# Designing a minibinder for cellobiose-specific phosphotransferase system component IIA

The target is cellobiose-specific phosphotransferase system component IIA from *Pseudogracilibacillus auburnensis*.

Target sequence: MEHEIIQLIVHSMDATELFLESITKAKNNNWNEVKQLINEGNQRLKKAQKVREIFLKNENCEEIEQSLKIAIALQSVKNAEVVKENCIAFSSYFKKMSRLENIPI

Starting binder sequence: MDPRKKLKQIIIAVILSDDNSDEYIEDIIKELQELFDELLASYKDDFSDEELIELLELQSLINAVKSFYKRRR

This is the structural model for those sequences.
């Protein structure tokens, strides 16, 4: 149980950091780095989501509801999922704006 | 200031703690709210997109802990 809680938190926070960094790179037109960061973030998020799936299948629902650590861990995964959606939207927006500013000279 | 580092430190402290008292949970909520207020004050005149997402992420975590606390009671 403690091992799975740590995995949920570590993987989801790593994903969040990678997704947030991708927004910074998109603002600087570093599109290869954006692609790398989103891909790495997705790999971390998929690990967290898999751990969540197994954890929720195998654990006592009463114990899940009474653990502060589990509440924080599950919310950390949800937060990473939201940040992913935001980083994709922002990257698409900045890429479009970059193309408009770089209309052929 | 590094809000992700401060948030990570709070979360690590929770993982390492054996405390599950109402007083401890209230202290965690207070620490998270203080971090939110620090970030909001820090970003007041110059919000980046990343900073806004961090604020929303932190607020969602605060709400989750508050909901856990209310449900436990």
């Amino acid at each position: 149980m403690e091992h799975e809680i740590i995995q949920l938190i570590v993987h989801s926070m790593d994903a969040t950091e990678l997704f947030l960094e991708s927004i910074t790179k998109a603002k600087n037109n570093n599109w290869n780095e954006v692609k790398q960061l989103i891909n790495e973030g997705n790999q971390r998020l998929k690990k967290a989501q898999k751990v969540r799936e197994i954890f929720l299948k195998n654990e006592n629902c009463e114990e899940i509801e009474q653990s502060l650590k589990i509440a924080i861990a599950l919310q950390s995964v949800k937060n990473a999922e939201v940040v992913k959606e935001n980083c994709i939207a922002f990257s698409s927006y900045f890429k479009k704006m970059s193309r408009l500013e770089n209309i052929p000279i | 200031m590094d809000p992700r580092k401060k948030l990570k430190q709070i979360i690590i402290a929770v993982i390492l703690s054996d405390d599950n008292s109402d007083e401890y949970i209230e202290d965690i909520i207070k620490e998270l709210q203080e971090l939110f207020d620090e970030l909001l004050a820090s970003y007041k005149d110059d919000f980046s997109d990343e900073e806004l997402i961090e604020l929303l992420e932190l607020q969602s975590l605060i709400n989750a802990v508050k909901s856990f606390y209310k449900r436990r009671r």

All structures and binding effects described here are computational predictions, not experimental measurements.

## Helix faces and the area around target L20

With the starting binder as the template, what does I11->L + S60->Y do? Computed binding stays about level. In binder helix 1, I11 lies against target I9, M13 and I72, whereas leucine keeps only M13. In helix 3, S60 just grazes target Q75 and N79, while tyrosine rests on Q75 and V82. Binder L61 also loses target I72. Gains and losses may cancel, and the template stays.

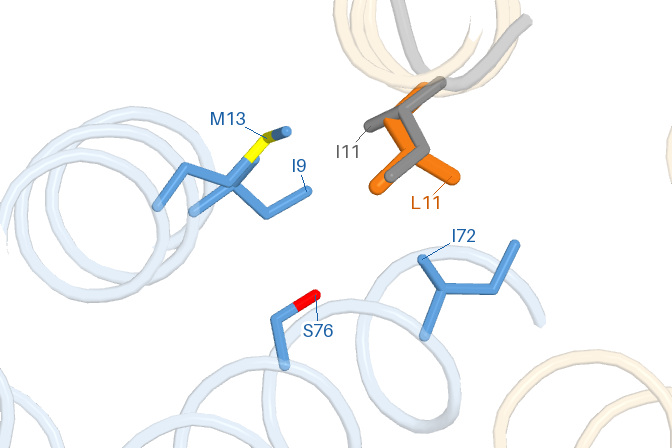
I11->L beside target I9, M13, I72 and S76, with the old side chain in gray, the new one in orange and target residues in blue. The close-ups each come from a single predicted structure, whose polar contacts are dashed; the description keeps to bonds found in a majority of the models.

How does Y24->F + R72->W fare? This design is predicted to impair binding. Binder Y24, in helix 2, and R72, in helix 3, only brush target L68 and Q66, respectively. Both replacements are less polar, but the new complex cannot be modelled reliably, so the cause is unclear. Neither is kept.

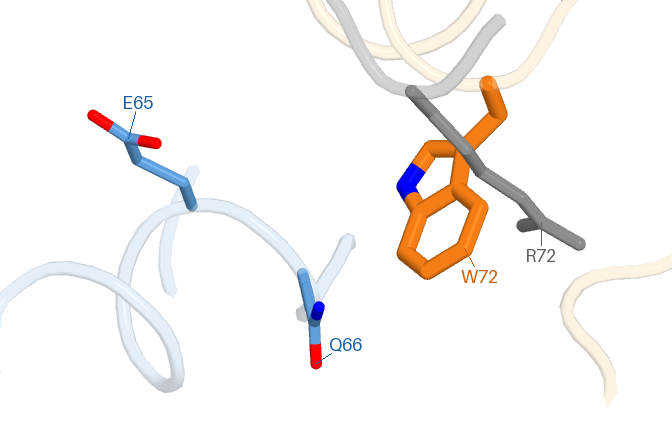
R72->W with target E65 and Q66.

What about E50->F, in helix 3? Expected affinity is essentially unchanged. The glutamate leans on target I23, hydrogen-bonds to the side chain and backbone of T24, and forms a salt bridge with K27. Phenylalanine gives all this up for a faint touch on target L20, and binder D49 loses its own bridge to K27. The contacts do not explain why this costs so little. The template retains E50.

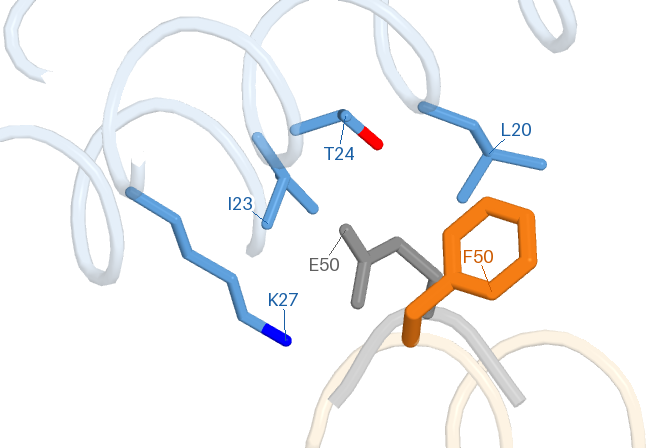
E50->F near target L20, I23, T24 and K27.

Does I53->L, one turn along the helix, make a difference? Yes, it is predicted to improve binding. Isoleucine sits against target L20, V83, N86 and F90, and leucine against just L20 and N86. Elsewhere, binder L7 gains target M13 and S60 settles onto Q75, while L61 loses I72. Leucine branches farther from the backbone and generally suits helices better, so it may help the binder seat itself. This design becomes the template.

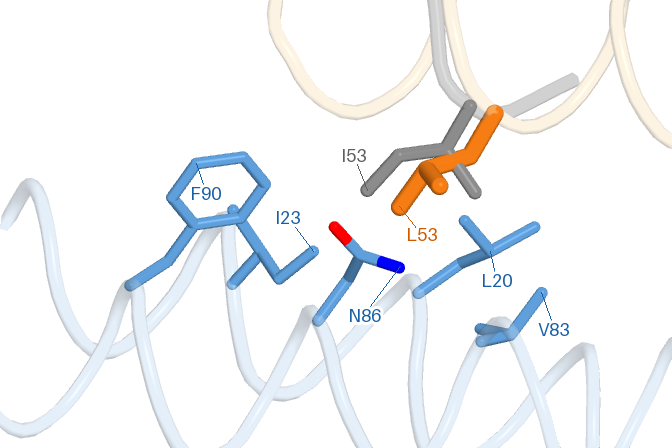
I53->L among target L20, I23, V83, N86 and F90.

## Central helix 3 and its flanking contacts

What happens with S60->K? Computed binding goes down sharply. Binder S60 rests on target Q75 in the template, but with lysine there is no trustworthy model of the complex. Since the bulky tyrosine was tolerated in an earlier pair, size alone is an unlikely cause; a charge near the target's uncharged Q75, N79 and V82 may be the trouble. Serine stays.

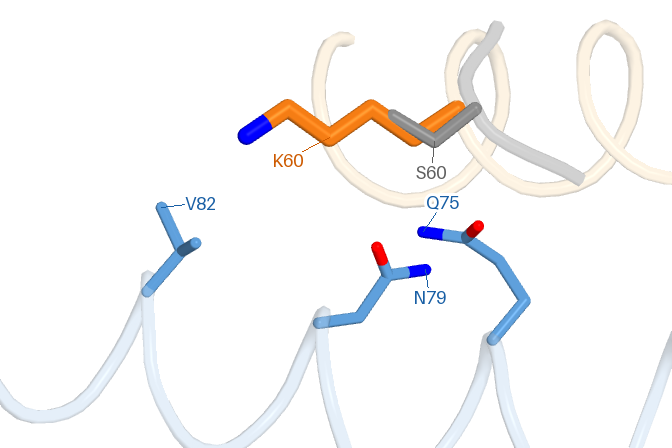
S60->K facing target Q75, N79 and V82.

And L56->M, on the same helix? This substitution is expected to enhance affinity. Binder L56 has no lasting contact with the target, while methionine just reaches target V82. Its longer, flexible side chain may suit that hydrophobic spot, though so light a touch is only a tentative explanation. M56 joins L53 in the template.

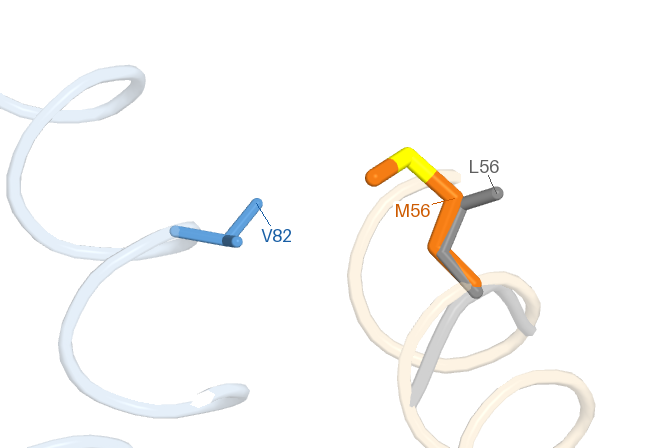
L56->M next to target V82.

How does the binder respond to R4->E + E50->G? A large loss of affinity is predicted, and the pair is dropped. Binder R4, in helix 1, lies against target E17, and E50 engages I23, T24 and K27. The new arrangement is too uncertain to read. Glutamate at position 4 could repel target E17, and glycine could loosen helix 3, but their effects cannot be separated.

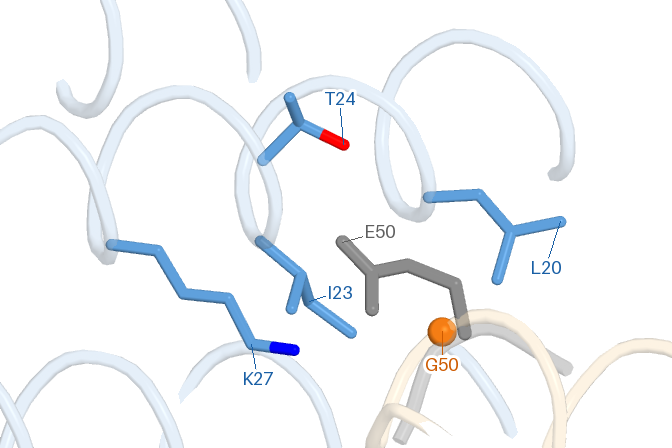
E50->G with target L20, I23, T24 and K27.

What does L61->F do in the middle of helix 3? Predicted binding hardly moves. Leucine contacts target Q75, whereas the ring lies on I72 and S76. Binder R4 gains target T16 and a hydrogen bond to the M13 backbone, and I15 gains I5. Against that, binder I11 loses target M13, F68 loses A71, and E57 loses its backbone hydrogen bond with N79. The ring seems only to redistribute contacts, and L61 remains.

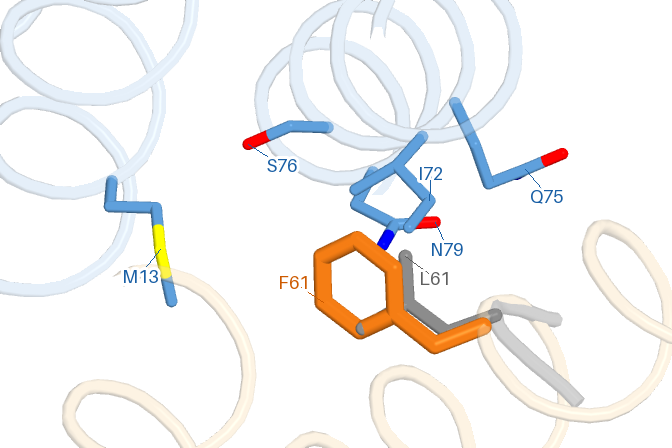
L61->F amid target M13, I72, Q75, S76 and N79.

Where does E54->D + V65->A, both in helix 3, leave the design? Computed binding falls steeply. Binder E54 rests on target L20 and V65 on L68 and I72; their shorter replacements only skim L20 and L68. Binder E57 also loses its hydrogen bond with target N79. Binder V14 reaches target K69, and D18 forms a salt bridge with it but comes close to the like-charged E2. Thinner packing may be responsible, though this pair cannot show which site matters. The template is unchanged.

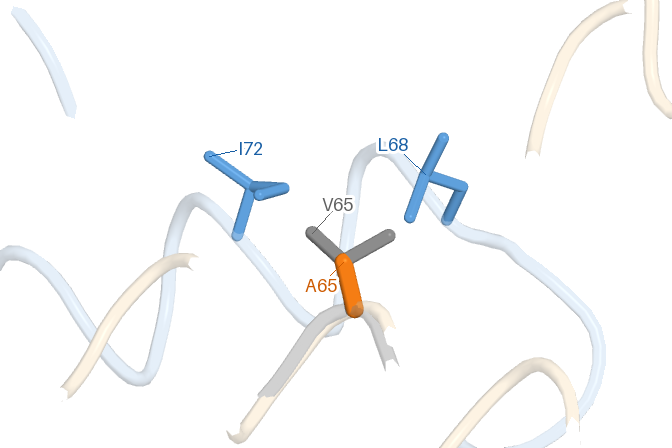
V65->A opposite target L68 and I72.

Does R71->N, near the end of helix 3, matter? It does: the substitution is expected to reduce affinity. Binder R71 makes glancing contact with target E65, and asparagine has no persistent partner. A positive charge may help near that glutamate even without a salt bridge, or asparagine may weaken the helix. It is not adopted.

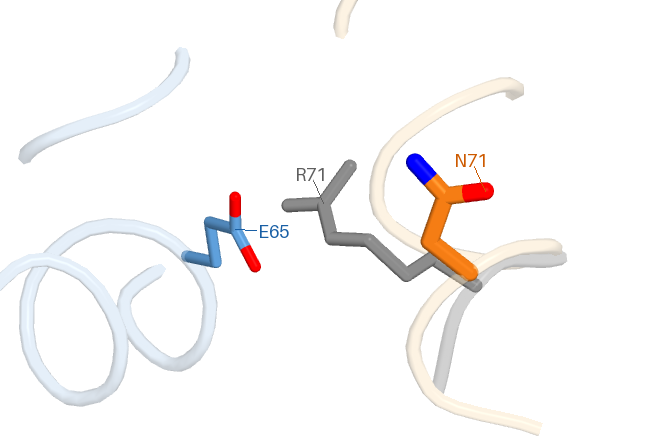
R71->N near target E65.

## Helix 1 and its neighbours

What follows from K8->H? It is predicted to impair binding severely. Binder K8 lies along target M13 and forms a salt bridge with E17. Histidine touches both residues but, shorter and mostly uncharged, makes no bridge. Binder L7 also slips off M13. The charge pair is probably what is missed, and the template keeps lysine.

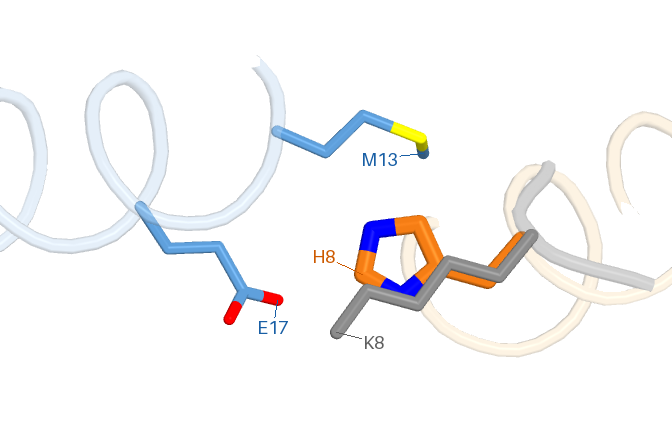
K8->H beside target M13 and E17.

How do R4->Y + V14->A, both in helix 1, work together? Expected affinity drops a long way. In the template, binder R4 meets target E17 and V14 covers L68 and I72. No dependable placement emerges for the new design. It gives up both a positive charge and some hydrophobic bulk, and either could matter, so the pair is set aside.

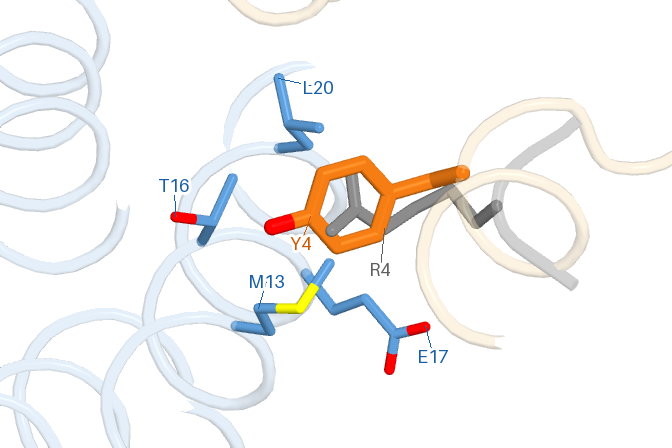
R4->Y with target M13, T16, E17 and L20.

What about I15->M, at the end of that helix? Computed binding is much the same. Isoleucine contacts target I6 and I9, while methionine reaches I5, I9, K69 and I72. The backbone hydrogen bond with target K69 survives. This hydrophobic patch appears to accept either shape, and the wider reach brings no clear benefit. I15 stays.

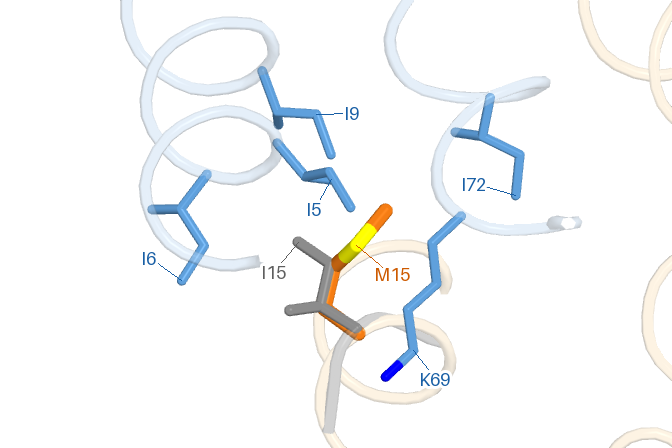
I15->M among target I5, I6, I9, K69 and I72.

What comes of R4->N + A64->Q, in helices 1 and 3? The pair is expected to reduce affinity greatly and is discarded. Binder R4 contacts target E17 and A64 sits against Q75, but the altered binder cannot be positioned with any certainty. Asparagine removes the charge, and glutamine may crowd a space that fits alanine. Every design that replaces R4 so far has also changed something else, so its role remains open.

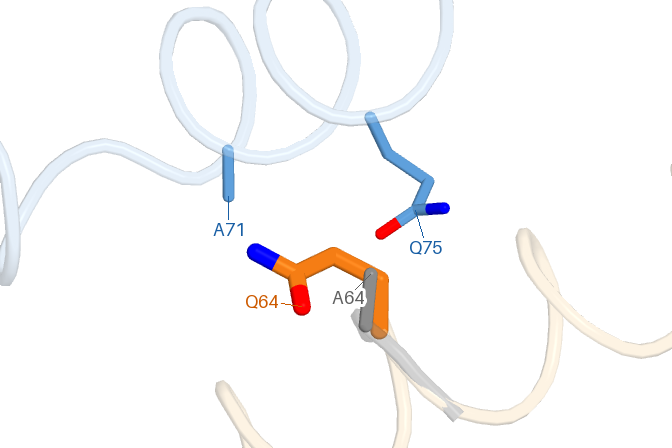
A64->Q facing target A71 and Q75.

## The rim and the hydrophobic centre

What is the effect of D49->E + R71->K, at opposite ends of helix 3? Computed binding goes up. Like the aspartate, binder E49 forms a salt bridge with target K27 and touches F90, but it also reaches F94. Binder K71 gives up arginine's light contact with target E65 while keeping the positive charge that asparagine lacked. The longer reach of E49 is a plausible cause, although neither substitution is tested alone. Both enter the template, alongside L53 and M56.

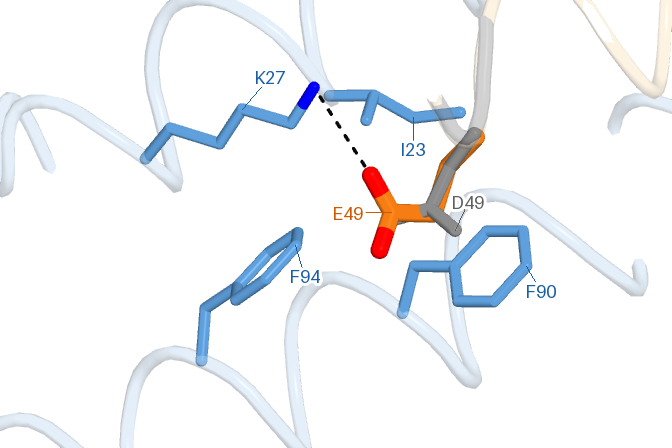
D49->E with target I23, K27, F90 and F94.

What does V65->A do on its own? Predicted affinity is little changed. As before, valine's packing on target L68 and I72 dwindles to a light touch on L68. Binder I28 now meets target L68 and V14 meets K69, perhaps compensating, while K8 loses its packing on M13 and I11 loses I72. This points to E54->D, or the combination, as the source of the earlier drop, though the template has changed since. V65 is retained.

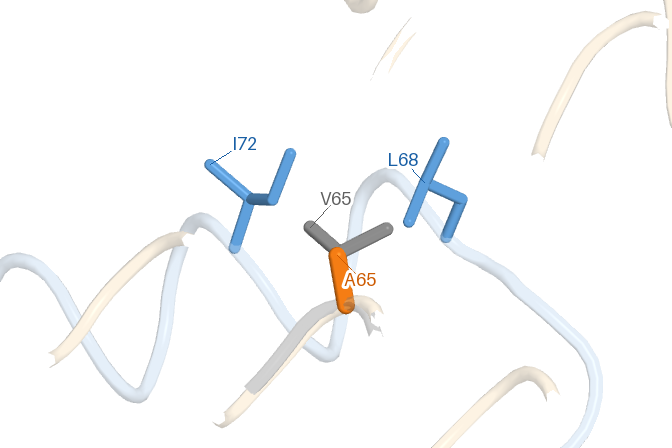
V65->A alone, beside target L68 and I72.

How does I12->L + L61->F compare with the template? The two designs are predicted to bind about equally well. Binder I12, in helix 1, has no regular target partner, and leucine only grazes target I9. F61 keeps leucine's contact with target Q75 and adds I72 and S76. Binder R4 again gains target T16 and the M13 backbone, but loses its packing and salt bridge with E17, while I15 trades I6 for I5. The exchange appears even, so the template stands.

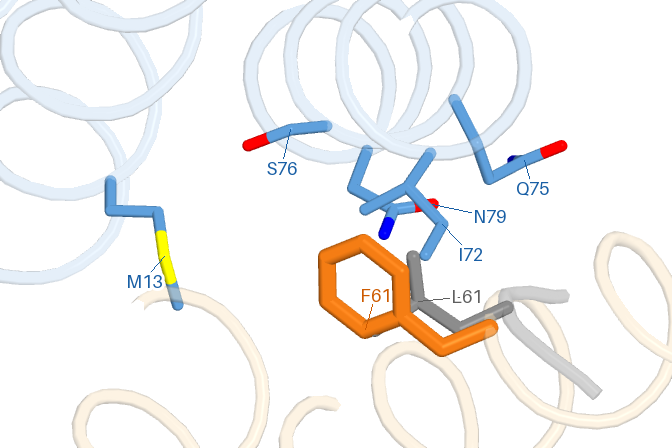
L61->F with target M13, I72, Q75, S76 and N79.

What does the helix 3 substitution L53->F bring? It is predicted to impair binding heavily. In the current template, binder L53 touches target L20, V83, N86 and F90. Phenylalanine swaps V83 for I23, binder E50 loses target L20, and R4 gains T16. These modest shifts do not fully explain the drop, but the rigid ring may fit poorly. With leucine also ahead of isoleucine, this site seems selective about shape, and L53 stays.

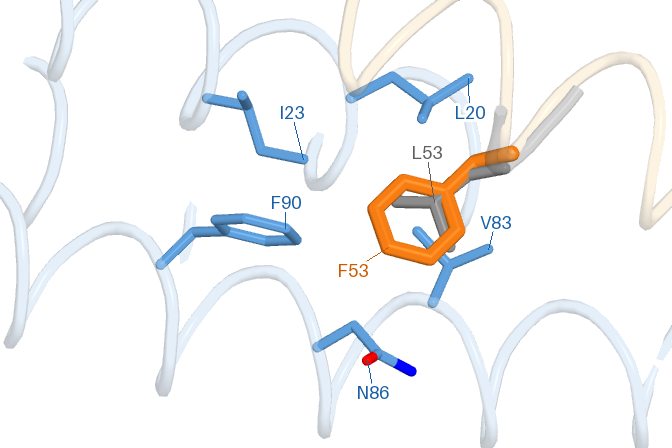
L53->F among target L20, I23, V83, N86 and F90.

And R4->A by itself, in helix 1? Computed binding goes down by a wide margin. Binder R4 here lies against target E17 and L20 and forms a salt bridge with E17. Alanine holds no contact, and binder E50 loses target L20 too. This isolates the arginine's importance and fits the poor predictions for the pairs containing glutamate, tyrosine or asparagine there. Its length and charge probably both count, and it is kept.

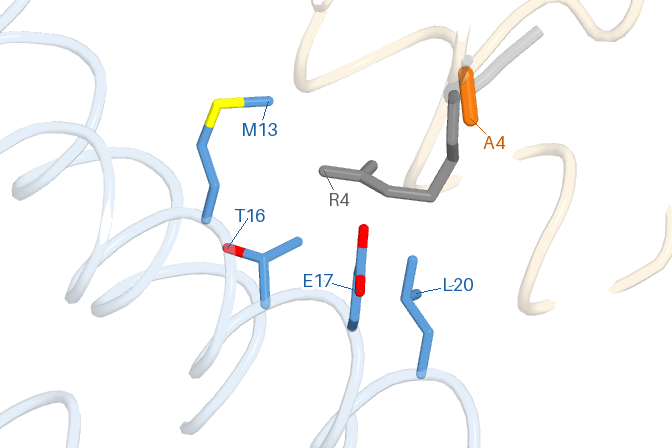
R4->A near target M13, T16, E17 and L20.

## What the target wants from a binder

The best design carries D49->E + I53->L + L56->M + R71->K. It is predicted to bind far better than the starting binder, with a confidently modelled interface.

Final binder sequence: MDPRKKLKQIIIAVILSDDNSDEYIEDIIKELQELFDELLASYKDDFSEEELLELMELQSLINAVKSFYKKRR

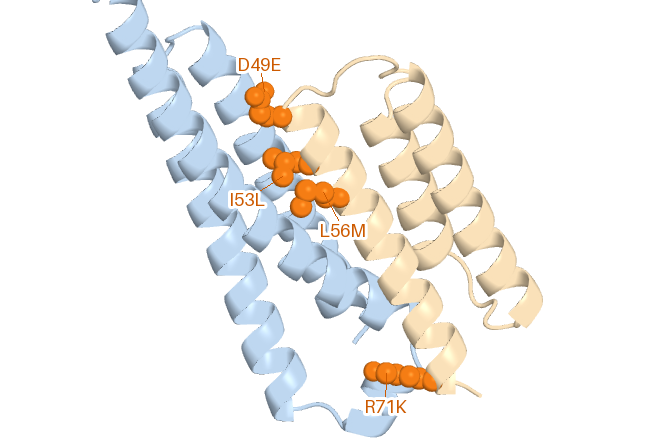
The whole final complex, with the target in pale blue, the binder in pale orange and the side chains that differ from the start as orange spheres.

The predictions favor long, positive side chains at binder positions 4 and 8, where arginine and lysine pair with target E17. Beside them, binder L7, I11, V14 and I15, with V65 and F68 from helix 3, cover a hydrophobic surface that includes target I6, I9, M13, L68 and I72. Moderate changes here are tolerated but bring no predicted gain.

On helix 3, they favor leucine at 53, against target L20, V83, N86 and F90, and methionine at 56, beside V82. Glutamate at 49, bridging to target K27 and reaching F94, and lysine at 71 are supported as a pair. Binder E54 on target L20 and E57 on N79 seem worth preserving, while S60, L61 and A64 surround target Q75. Binder E50, for all its polar contacts, can give way to phenylalanine at little computed cost.

The predictions argue against removing the positive charge at binder position 4 or 8, and against phenylalanine at 53, lysine at 60 or asparagine at 71. For this target, a suitable charge and shape at a few positions appear to matter more than simply adding contacts.